# Editing a minibinder against a DUF2732 domain-containing protein

The target was a DUF2732 domain-containing protein.

Target sequence: MRNIETRNFEADAEVLNAMLSKAKSEQRSDDALAVSVRLAALAIHARNKEMSAAEIIELLDKESARFENQSRELH

Starting binder: SDKKKVDLIIILLELFAGRNPEEAKEEIEERGEGSPEIQEALTELVNFFLENDFDDLENQAKFFSKAARVARLILKAAS

Here is the predicted structure of the unmutated complex.
């Protein structure tokens, strides 16, 4: 039978893992807010530069590719 | 006519940025000429925005790809 100190460490490690998982989830919600911010920036940019529809579409495709590349770099 | 398409695309981006996707659907209907294909693609984009978690970078990439598709359909309309 493991001693009490070892069992307490394993319980503390499980609590820490749960807290870390929760923190990661909260960070991911902040990334969802980042999507809204990037959309606003794109709209402001498109109006200020009087962009054509084709130019706006190209920017949207570039944003999609940027996020896809970032996803690959994290994995 | 190109200005109308650009204005519509930008207004849709602004409505999603403000988290008002239901108003995006109303805007397409108010401007009157949205094809069923555009309305279907916009509904798909709205549902994706509301139903998915954007802490996943693949979902962020998918959102912008779907937004580009809606914009391409708007550009294609009447051209």
């Amino acid at each position: 039978m493991r001693n009490i100190e070892t069992r307490n460490f394993e319980a503390d490690a499980e609590v820490l893992n749960a807290m870390l998982s929760k923190a990661k989830s909260e960070q991911r919600s902040d990334d969802a807010l980042a999507v809204s911010v990037r959309l606003a920036a794109l709209a402001i940019h498109a109006r200020n530069k009087e962009m054509s529809a084709a130019e706006i579409i190209e920017l949207l495709d570039k944003e999609s590719a940027r996020f896809e590349n970032q996803s690959r770099e994290l994995h | 006519s190109d200005k109308k398409k650009v204005d519509l695309i930008i207004i849709l981006l602004e409505l999603f940025a403000g988290r008002n996707p239901e108003e995006a659907k109303e805007e397409i209907e108010e401007r009157g000429e949205g094809s069923p294909e555009i309305q279907e693609a916009l509904t798909e984009l709205v549902n994706f925005f509301l139903e998915n978690d954007f802490d996943d970078l693949e979902n962020q990439a998918k959102f912008f790809s779907k937004a580009a598709r809606v914009a391409r359909l708007i550009l294609k309309a009447a051209s």

All structures and binding effects described here were computed, and none was measured.

## Round 1: V to I at position 6, R to E at 19, E to D at 58

Binder V6 rested against target S52 and A53, while R19 grazed target L33 and S36, and E58 grazed target S71. With these edits introduced, binding was predicted to stay about the same.

I6 kept valine's partners, and E19 and D58 hydrogen-bonded to target S36 and S71, respectively. Binder I9 lost target A53. The new bonds may have merely replaced bonds to water. The starting design stayed.

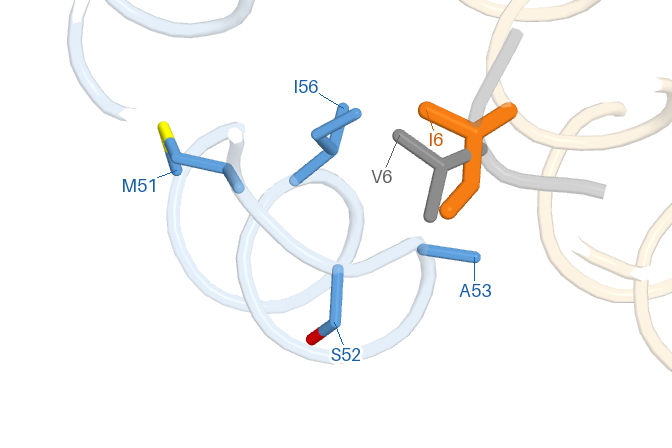
V to I at position 6 near target S52 and A53, with the old side chain gray, the new one orange and target residues blue. The close-ups each come from a single predicted structure, whose polar contacts are dashed; the text counts only contacts that most of the models share.

## Round 2: F to M at position 54, A to N at 71

Binder F54 lay against target V35, and A71 against target I57. Predicted affinity fell sharply relative to the best design so far.

No reliable complex emerged. A larger, polar residue may have fitted poorly beside target I57, though neither edit was tested alone.

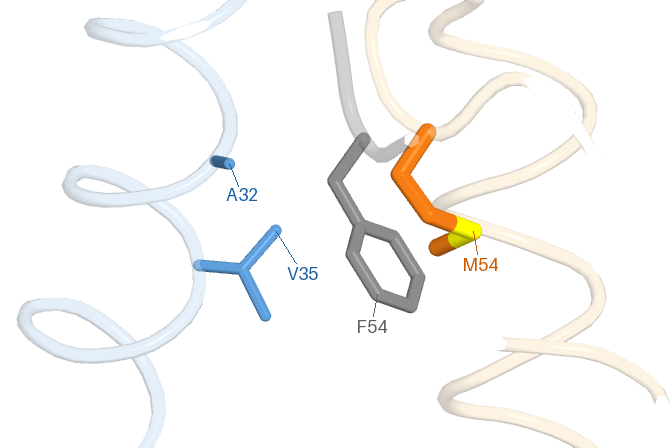
F to M at position 54, overlaid on the earlier pose, near target A32 and V35.

## Round 3: E to D at position 14, R to M at 72, L to I at 75

Binder E14 and R72 formed salt bridges with target R47 and D61, respectively, and L75 covered target A53 and I57. The variant showed a large loss in computed affinity.

Its placement was uncertain. Methionine could not replace arginine's charge opposite target D61, which may have contributed.

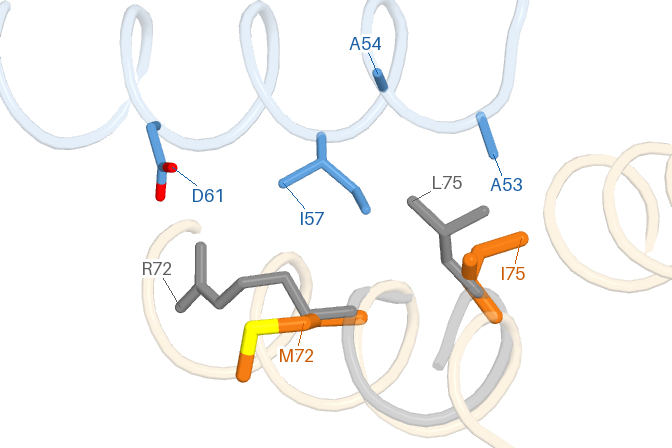
L to I at position 75 and R to M at 72, near target A53, I57 and D61.

## Round 4: L to I at position 13, S to A at 65, L to V at 75

Binder L13 contacted target L60, S65 brushed target S64, and L75 met target A53 and I57. The variant was expected to bind about as well as the best design so far.

I13 switched to target L39 and A43, V75 scarcely reached leucine's partners, and A65 remained peripheral. Hydrophobic gains and losses perhaps cancelled, and the edits were dropped.

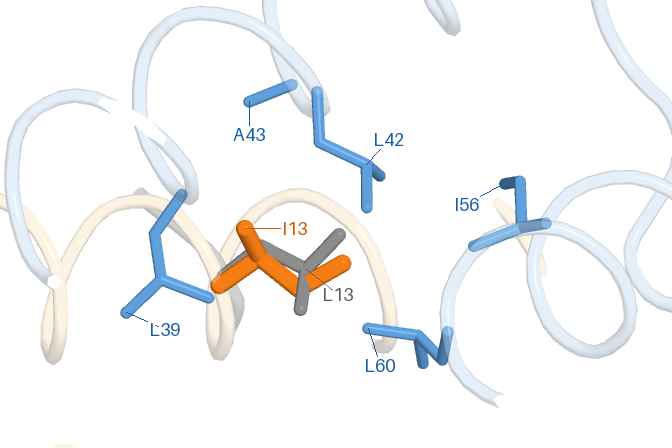
L to I at position 13, near target L39, A43 and L60.

## Round 5: L to G at position 13, A to E at 68, L to F at 75

Binder L13 and A68 both touched target L60, while L75 touched target A53 and I57. The modelled grip loosened greatly.

No dependable pose was found. Removing a side chain and adding a charge plausibly spoiled the nonpolar surroundings of target L60, although phenylalanine's bulk could also have mattered.

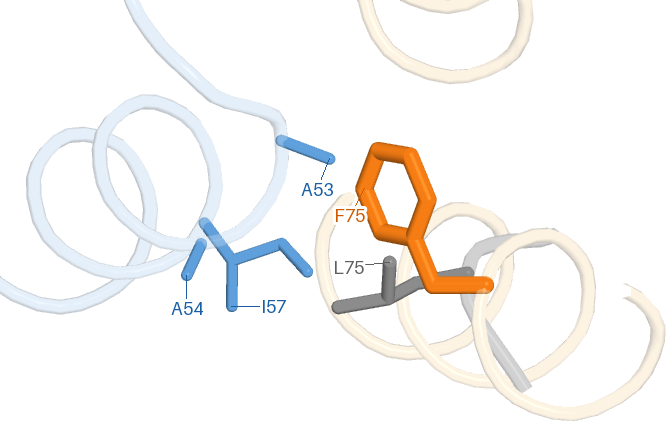
L to F at position 75, overlaid on the earlier pose, near target A53, A54 and I57.

## Round 6: I to Q at position 10, F to T at 49, E to Q at 58

Binder I10 sat among target A43, A46, R47 and I56. Binder F49 had no lasting contact, and E58 skimmed target S71. The predicted outcome was a loss.

Q10 kept only target R47, adding a hydrogen bond to it, while T49 and Q58 made little or no contact. The bond probably did not repay the lost hydrophobic packing.

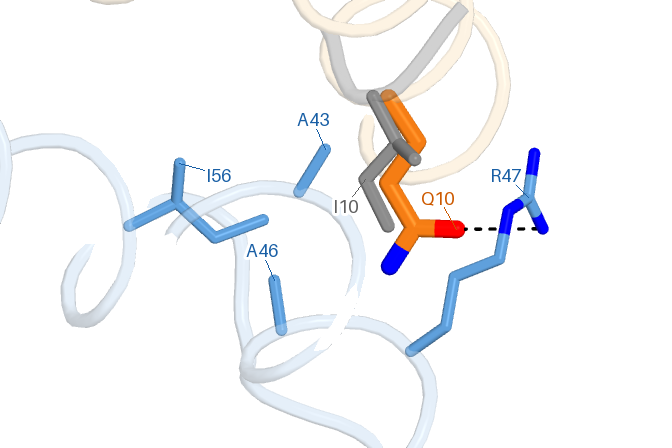
I to Q at position 10, near target A43, A46, R47 and I56.

## Round 7: I to L at position 11, E to D at 14, F to L at 64

Binder I11 grazed target R47, which E14 paired with. Binder F64 spanned target V35, L39, L60, E63, S64 and F67. With these edits, binding was predicted to weaken.

L64 lost target V35, L39 and L60. Binder D14 kept the salt bridge but lost target A43, and L11 made no steady contact. Leucine's shorter reach across the hydrophobic surface was a likely contributor.

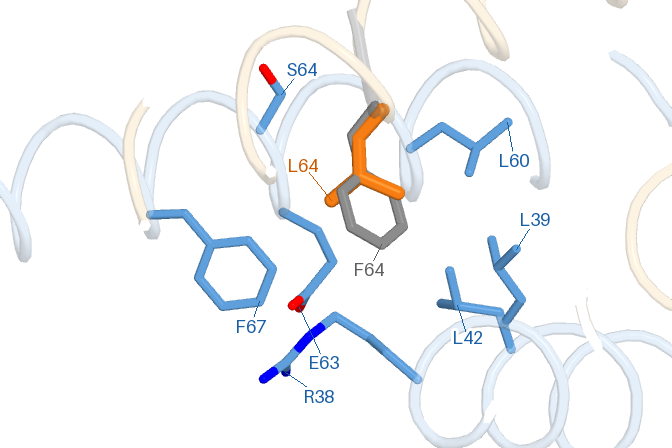
F to L at position 64, near target L39, L60, E63, S64 and F67.

## Round 8: F to M at position 54, L to Q at 75

Binder F54 leaned on target V35, and L75 on target A53 and I57. Predicted affinity rose, making this the best design so far.

Q75 kept both partners, while M54 only brushed target V35. Binder L13 gained target L39, and binder A67 lost target L60. Glutamine can pack with its carbon chain while exposing its amide, but the contacts did not clearly explain the gain.

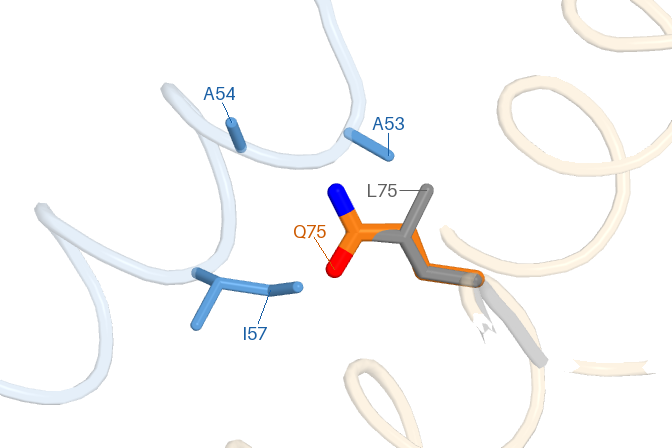
L to Q at position 75, near target A53, A54 and I57.

## Round 9: I to L at position 10, D to G at 55

Binder I10 contacted target A43, A46, R47 and I56, and D55 now lightly touched target D30 and A32. The variant showed essentially no change in computed affinity.

L10 lost target A43, binder I9 lost target I56, and G55 stayed marginal. Leucine apparently preserved enough nonpolar packing. Neither edit was kept.

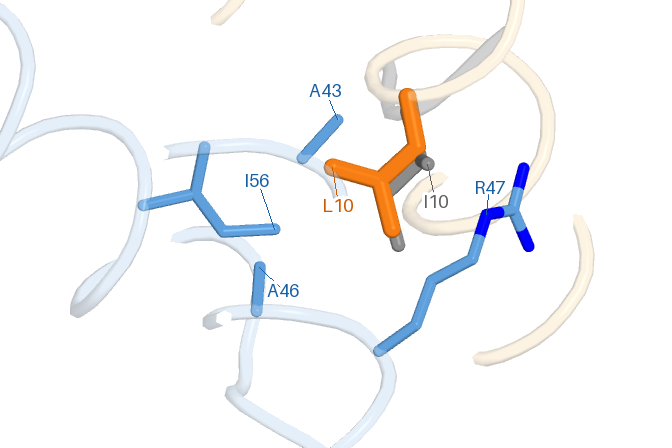
I to L at position 10, near target A43, A46, R47 and I56.

## Round 10: L to M at position 13, F to Y at 16

Binder L13 bridged target L39 and L60, and F16 skimmed target S36 and L39. The variant was expected to bind far less tightly than the best design so far.

It could not be placed reliably, so no contacts showed whether methionine's flexibility or tyrosine's hydroxyl mattered.

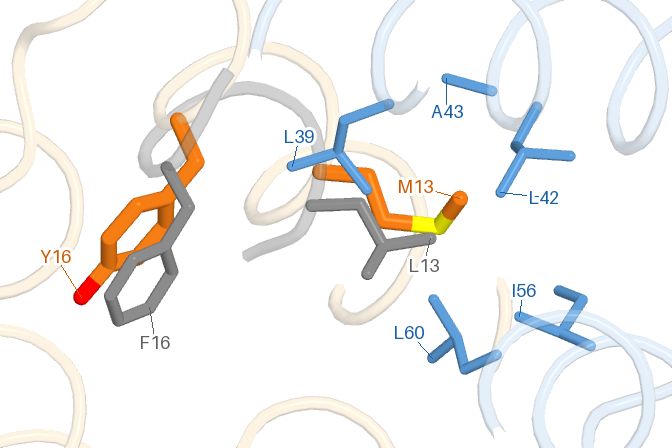
L to M at position 13 and F to Y at 16, near target L39, A43 and L60.

## Round 11: D to N at position 55, L to P at 57, S to A at 65

Binder L57 touched target F67, Q70, S71 and L74. Binder D55 grazed target D30 and A32, and S65 grazed target S64. The modelled grip tightened, and all three edits were carried forward.

P57 lost target F67 but kept the rest, while N55 and A65 made only faint contact. Contacts alone did not explain the gain. Proline may have steadied the start of its helix, or asparagine eased repulsion from target D30 and D31.

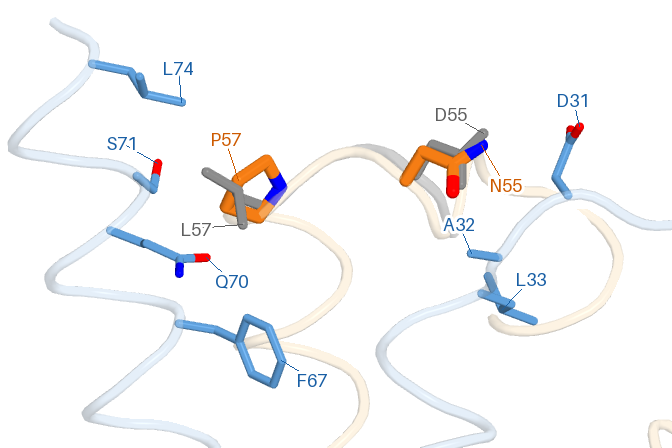
L to P at position 57 and D to N at 55, near target D31, L33, Q70, S71 and L74.

## Round 12: D to E at position 2, I to L at 10, Q to R at 60

Binder D2 had no steady partner, I10 occupied its patch around target A43, and Q60 met target V35 and F67. Against the best design so far, the predicted outcome was a loss.

E2 hydrogen-bonded to the backbone of target A53, but L10 lost target A43 and R60 lost target V35. Binder R19 and M54 also released target D31 and L33. These losses may have outweighed the new contacts.

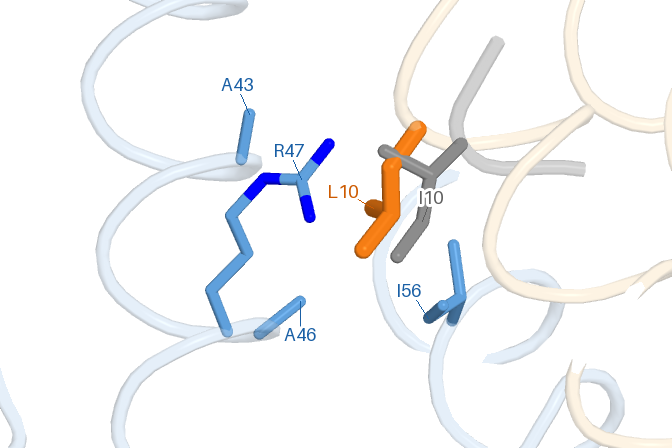
I to L at position 10, beside target A43, A46, R47 and I56.

## Round 13: E to R at position 40, L to N at 50

Binder E40 and L50, in the third helix, had no lasting target contact. With both replaced, binding was predicted to stay about the same.

R40 and N50 also lay off the interface, probably explaining the indifference. Neither was kept.

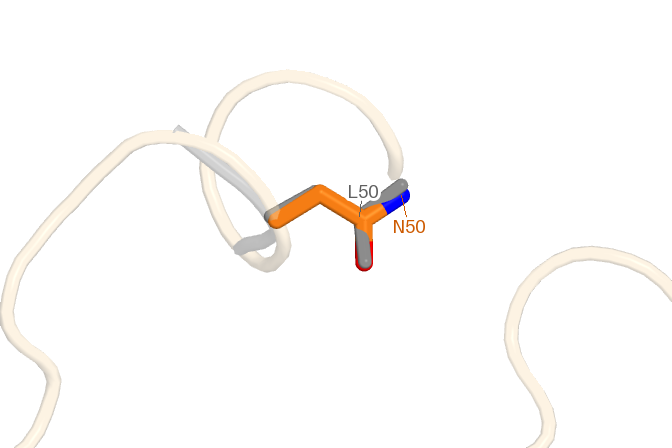
L to N at position 50, with no target residue near enough to draw.

## Round 14: F to M at position 16, A to R at 71

Binder F16 brushed target S36 and L39, and A71 sat against target I57. Predicted affinity fell steeply.

No trustworthy pose emerged. Arginine may have been too large for alanine's space, although losing the ring at 16 could also have hurt.

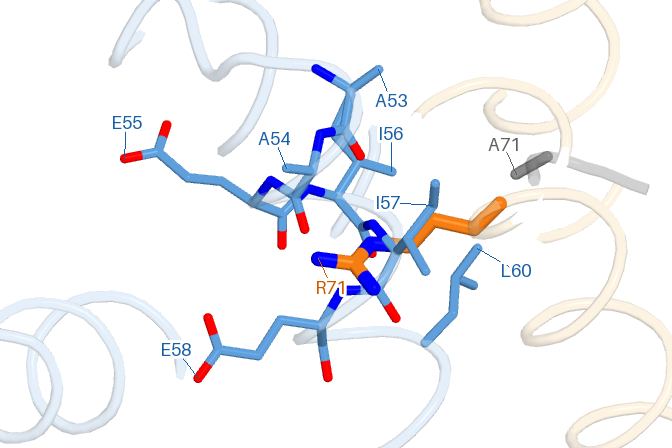
A to R at position 71, overlaid on the earlier pose, near target I56, I57 and L60.

## Round 15: D to S at position 7, A to L at 71

Binder D7 scarcely reached target R47, and A71 contacted target I57. The variant showed a large loss in computed affinity.

S7 had no steady contact. L71 reached target I57 and L60, but binder I10 lost target A43 and I56, and binder L13 shifted from target L60 toward L42 and A43. Extra bulk at 71 seemingly disturbed the first helix's fit.

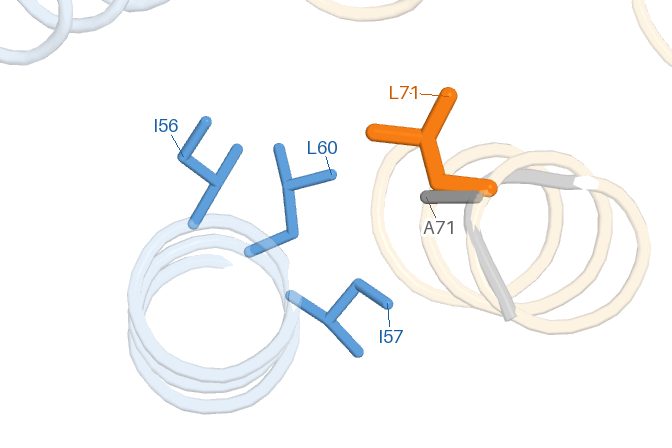
A to L at position 71, near target I56, I57 and L60.

## Round 16: N to G at position 55, E to K at 58, Q to R at 60

Binder N55 grazed target D31 and L33, E58 grazed target S71, and Q60 rested on target V35 and F67. The variant was expected to bind less tightly than the best design so far.

R60 kept both partners and added a salt bridge and backbone hydrogen bond with target D31, while G55 and K58 stayed peripheral. Binder R19 and M54 again released target D31 and L33, suggesting that arginine displaced existing loop contacts.

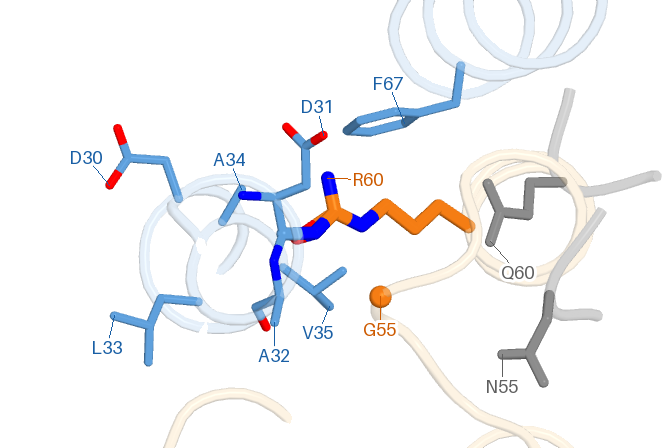
Q to R at position 60 and N to G at 55, near target D31, L33, V35 and F67.

## Round 17: A to T at position 61, Q to L at 75

Binder A61 nestled against target F67 and E68, its backbone hydrogen-bonded to target S64. Binder Q75 touched target A53 and I57. The modelled grip loosened markedly.

T61 touched only target S64, without the hydrogen bond, and binder R19, M54 and P57 lost contacts. L75 kept glutamine's partners. Threonine's branching may have crowded a close helix contact, though the reversion at 75 could have contributed.

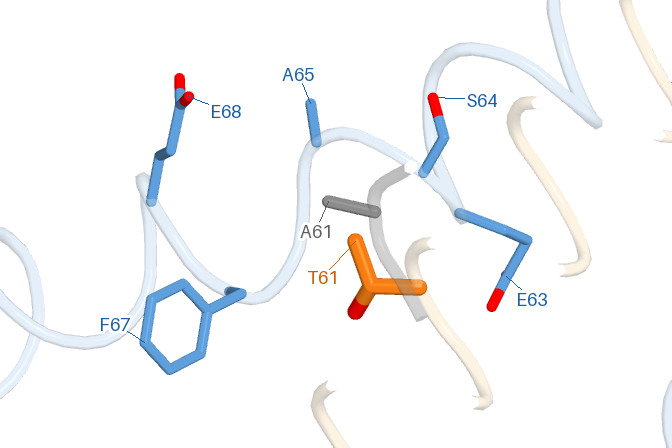
A to T at position 61, near target S64, F67 and E68.

## The resulting design and what the target wanted

The best design overall came from round 11 and was predicted to bind better than the start. It carried F to M at position 54, D to N at 55, L to P at 57, S to A at 65 and L to Q at 75.

Final binder: SDKKKVDLIIILLELFAGRNPEEAKEEIEERGEGSPEIQEALTELVNFFLENDMNDPENQAKFFAKAARVARLIQKAAS

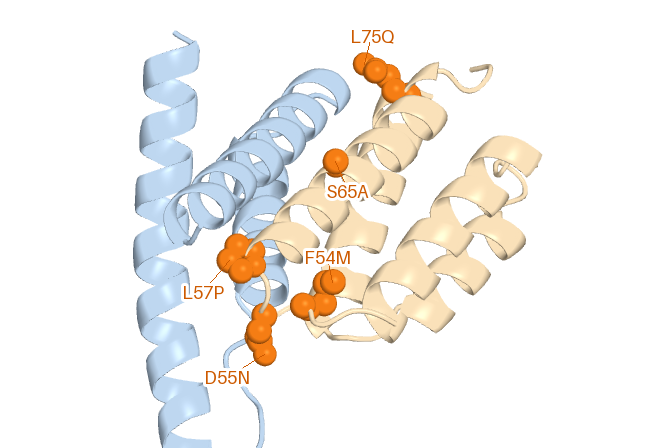
The final complex, with the target pale blue, the binder pale orange and side chains differing from the start as orange spheres.

Because edits came in groups, preferences at single positions remained inferences. The predictions favored hydrophobic cover for the target's helices: isoleucine or leucine at binder positions 10 and 13, and phenylalanine at 64 across target V35, L39, L60 and F67. They favored small alanines at binder 61 and 71, and glutamine at 60 and 75. Around this core, binder E14, R19 and R72 paired with target R47, D30 and D61, respectively, while binder M54 and P57 reached target L33 and L74.

The predictions disfavored variants that enlarged binder 61 or 71, shrank 64, made 10 polar, put glycine or methionine at 13, replaced F16 or R72, or placed arginine at 60. Preserving the close nonpolar fit appeared to matter more than adding polar bonds.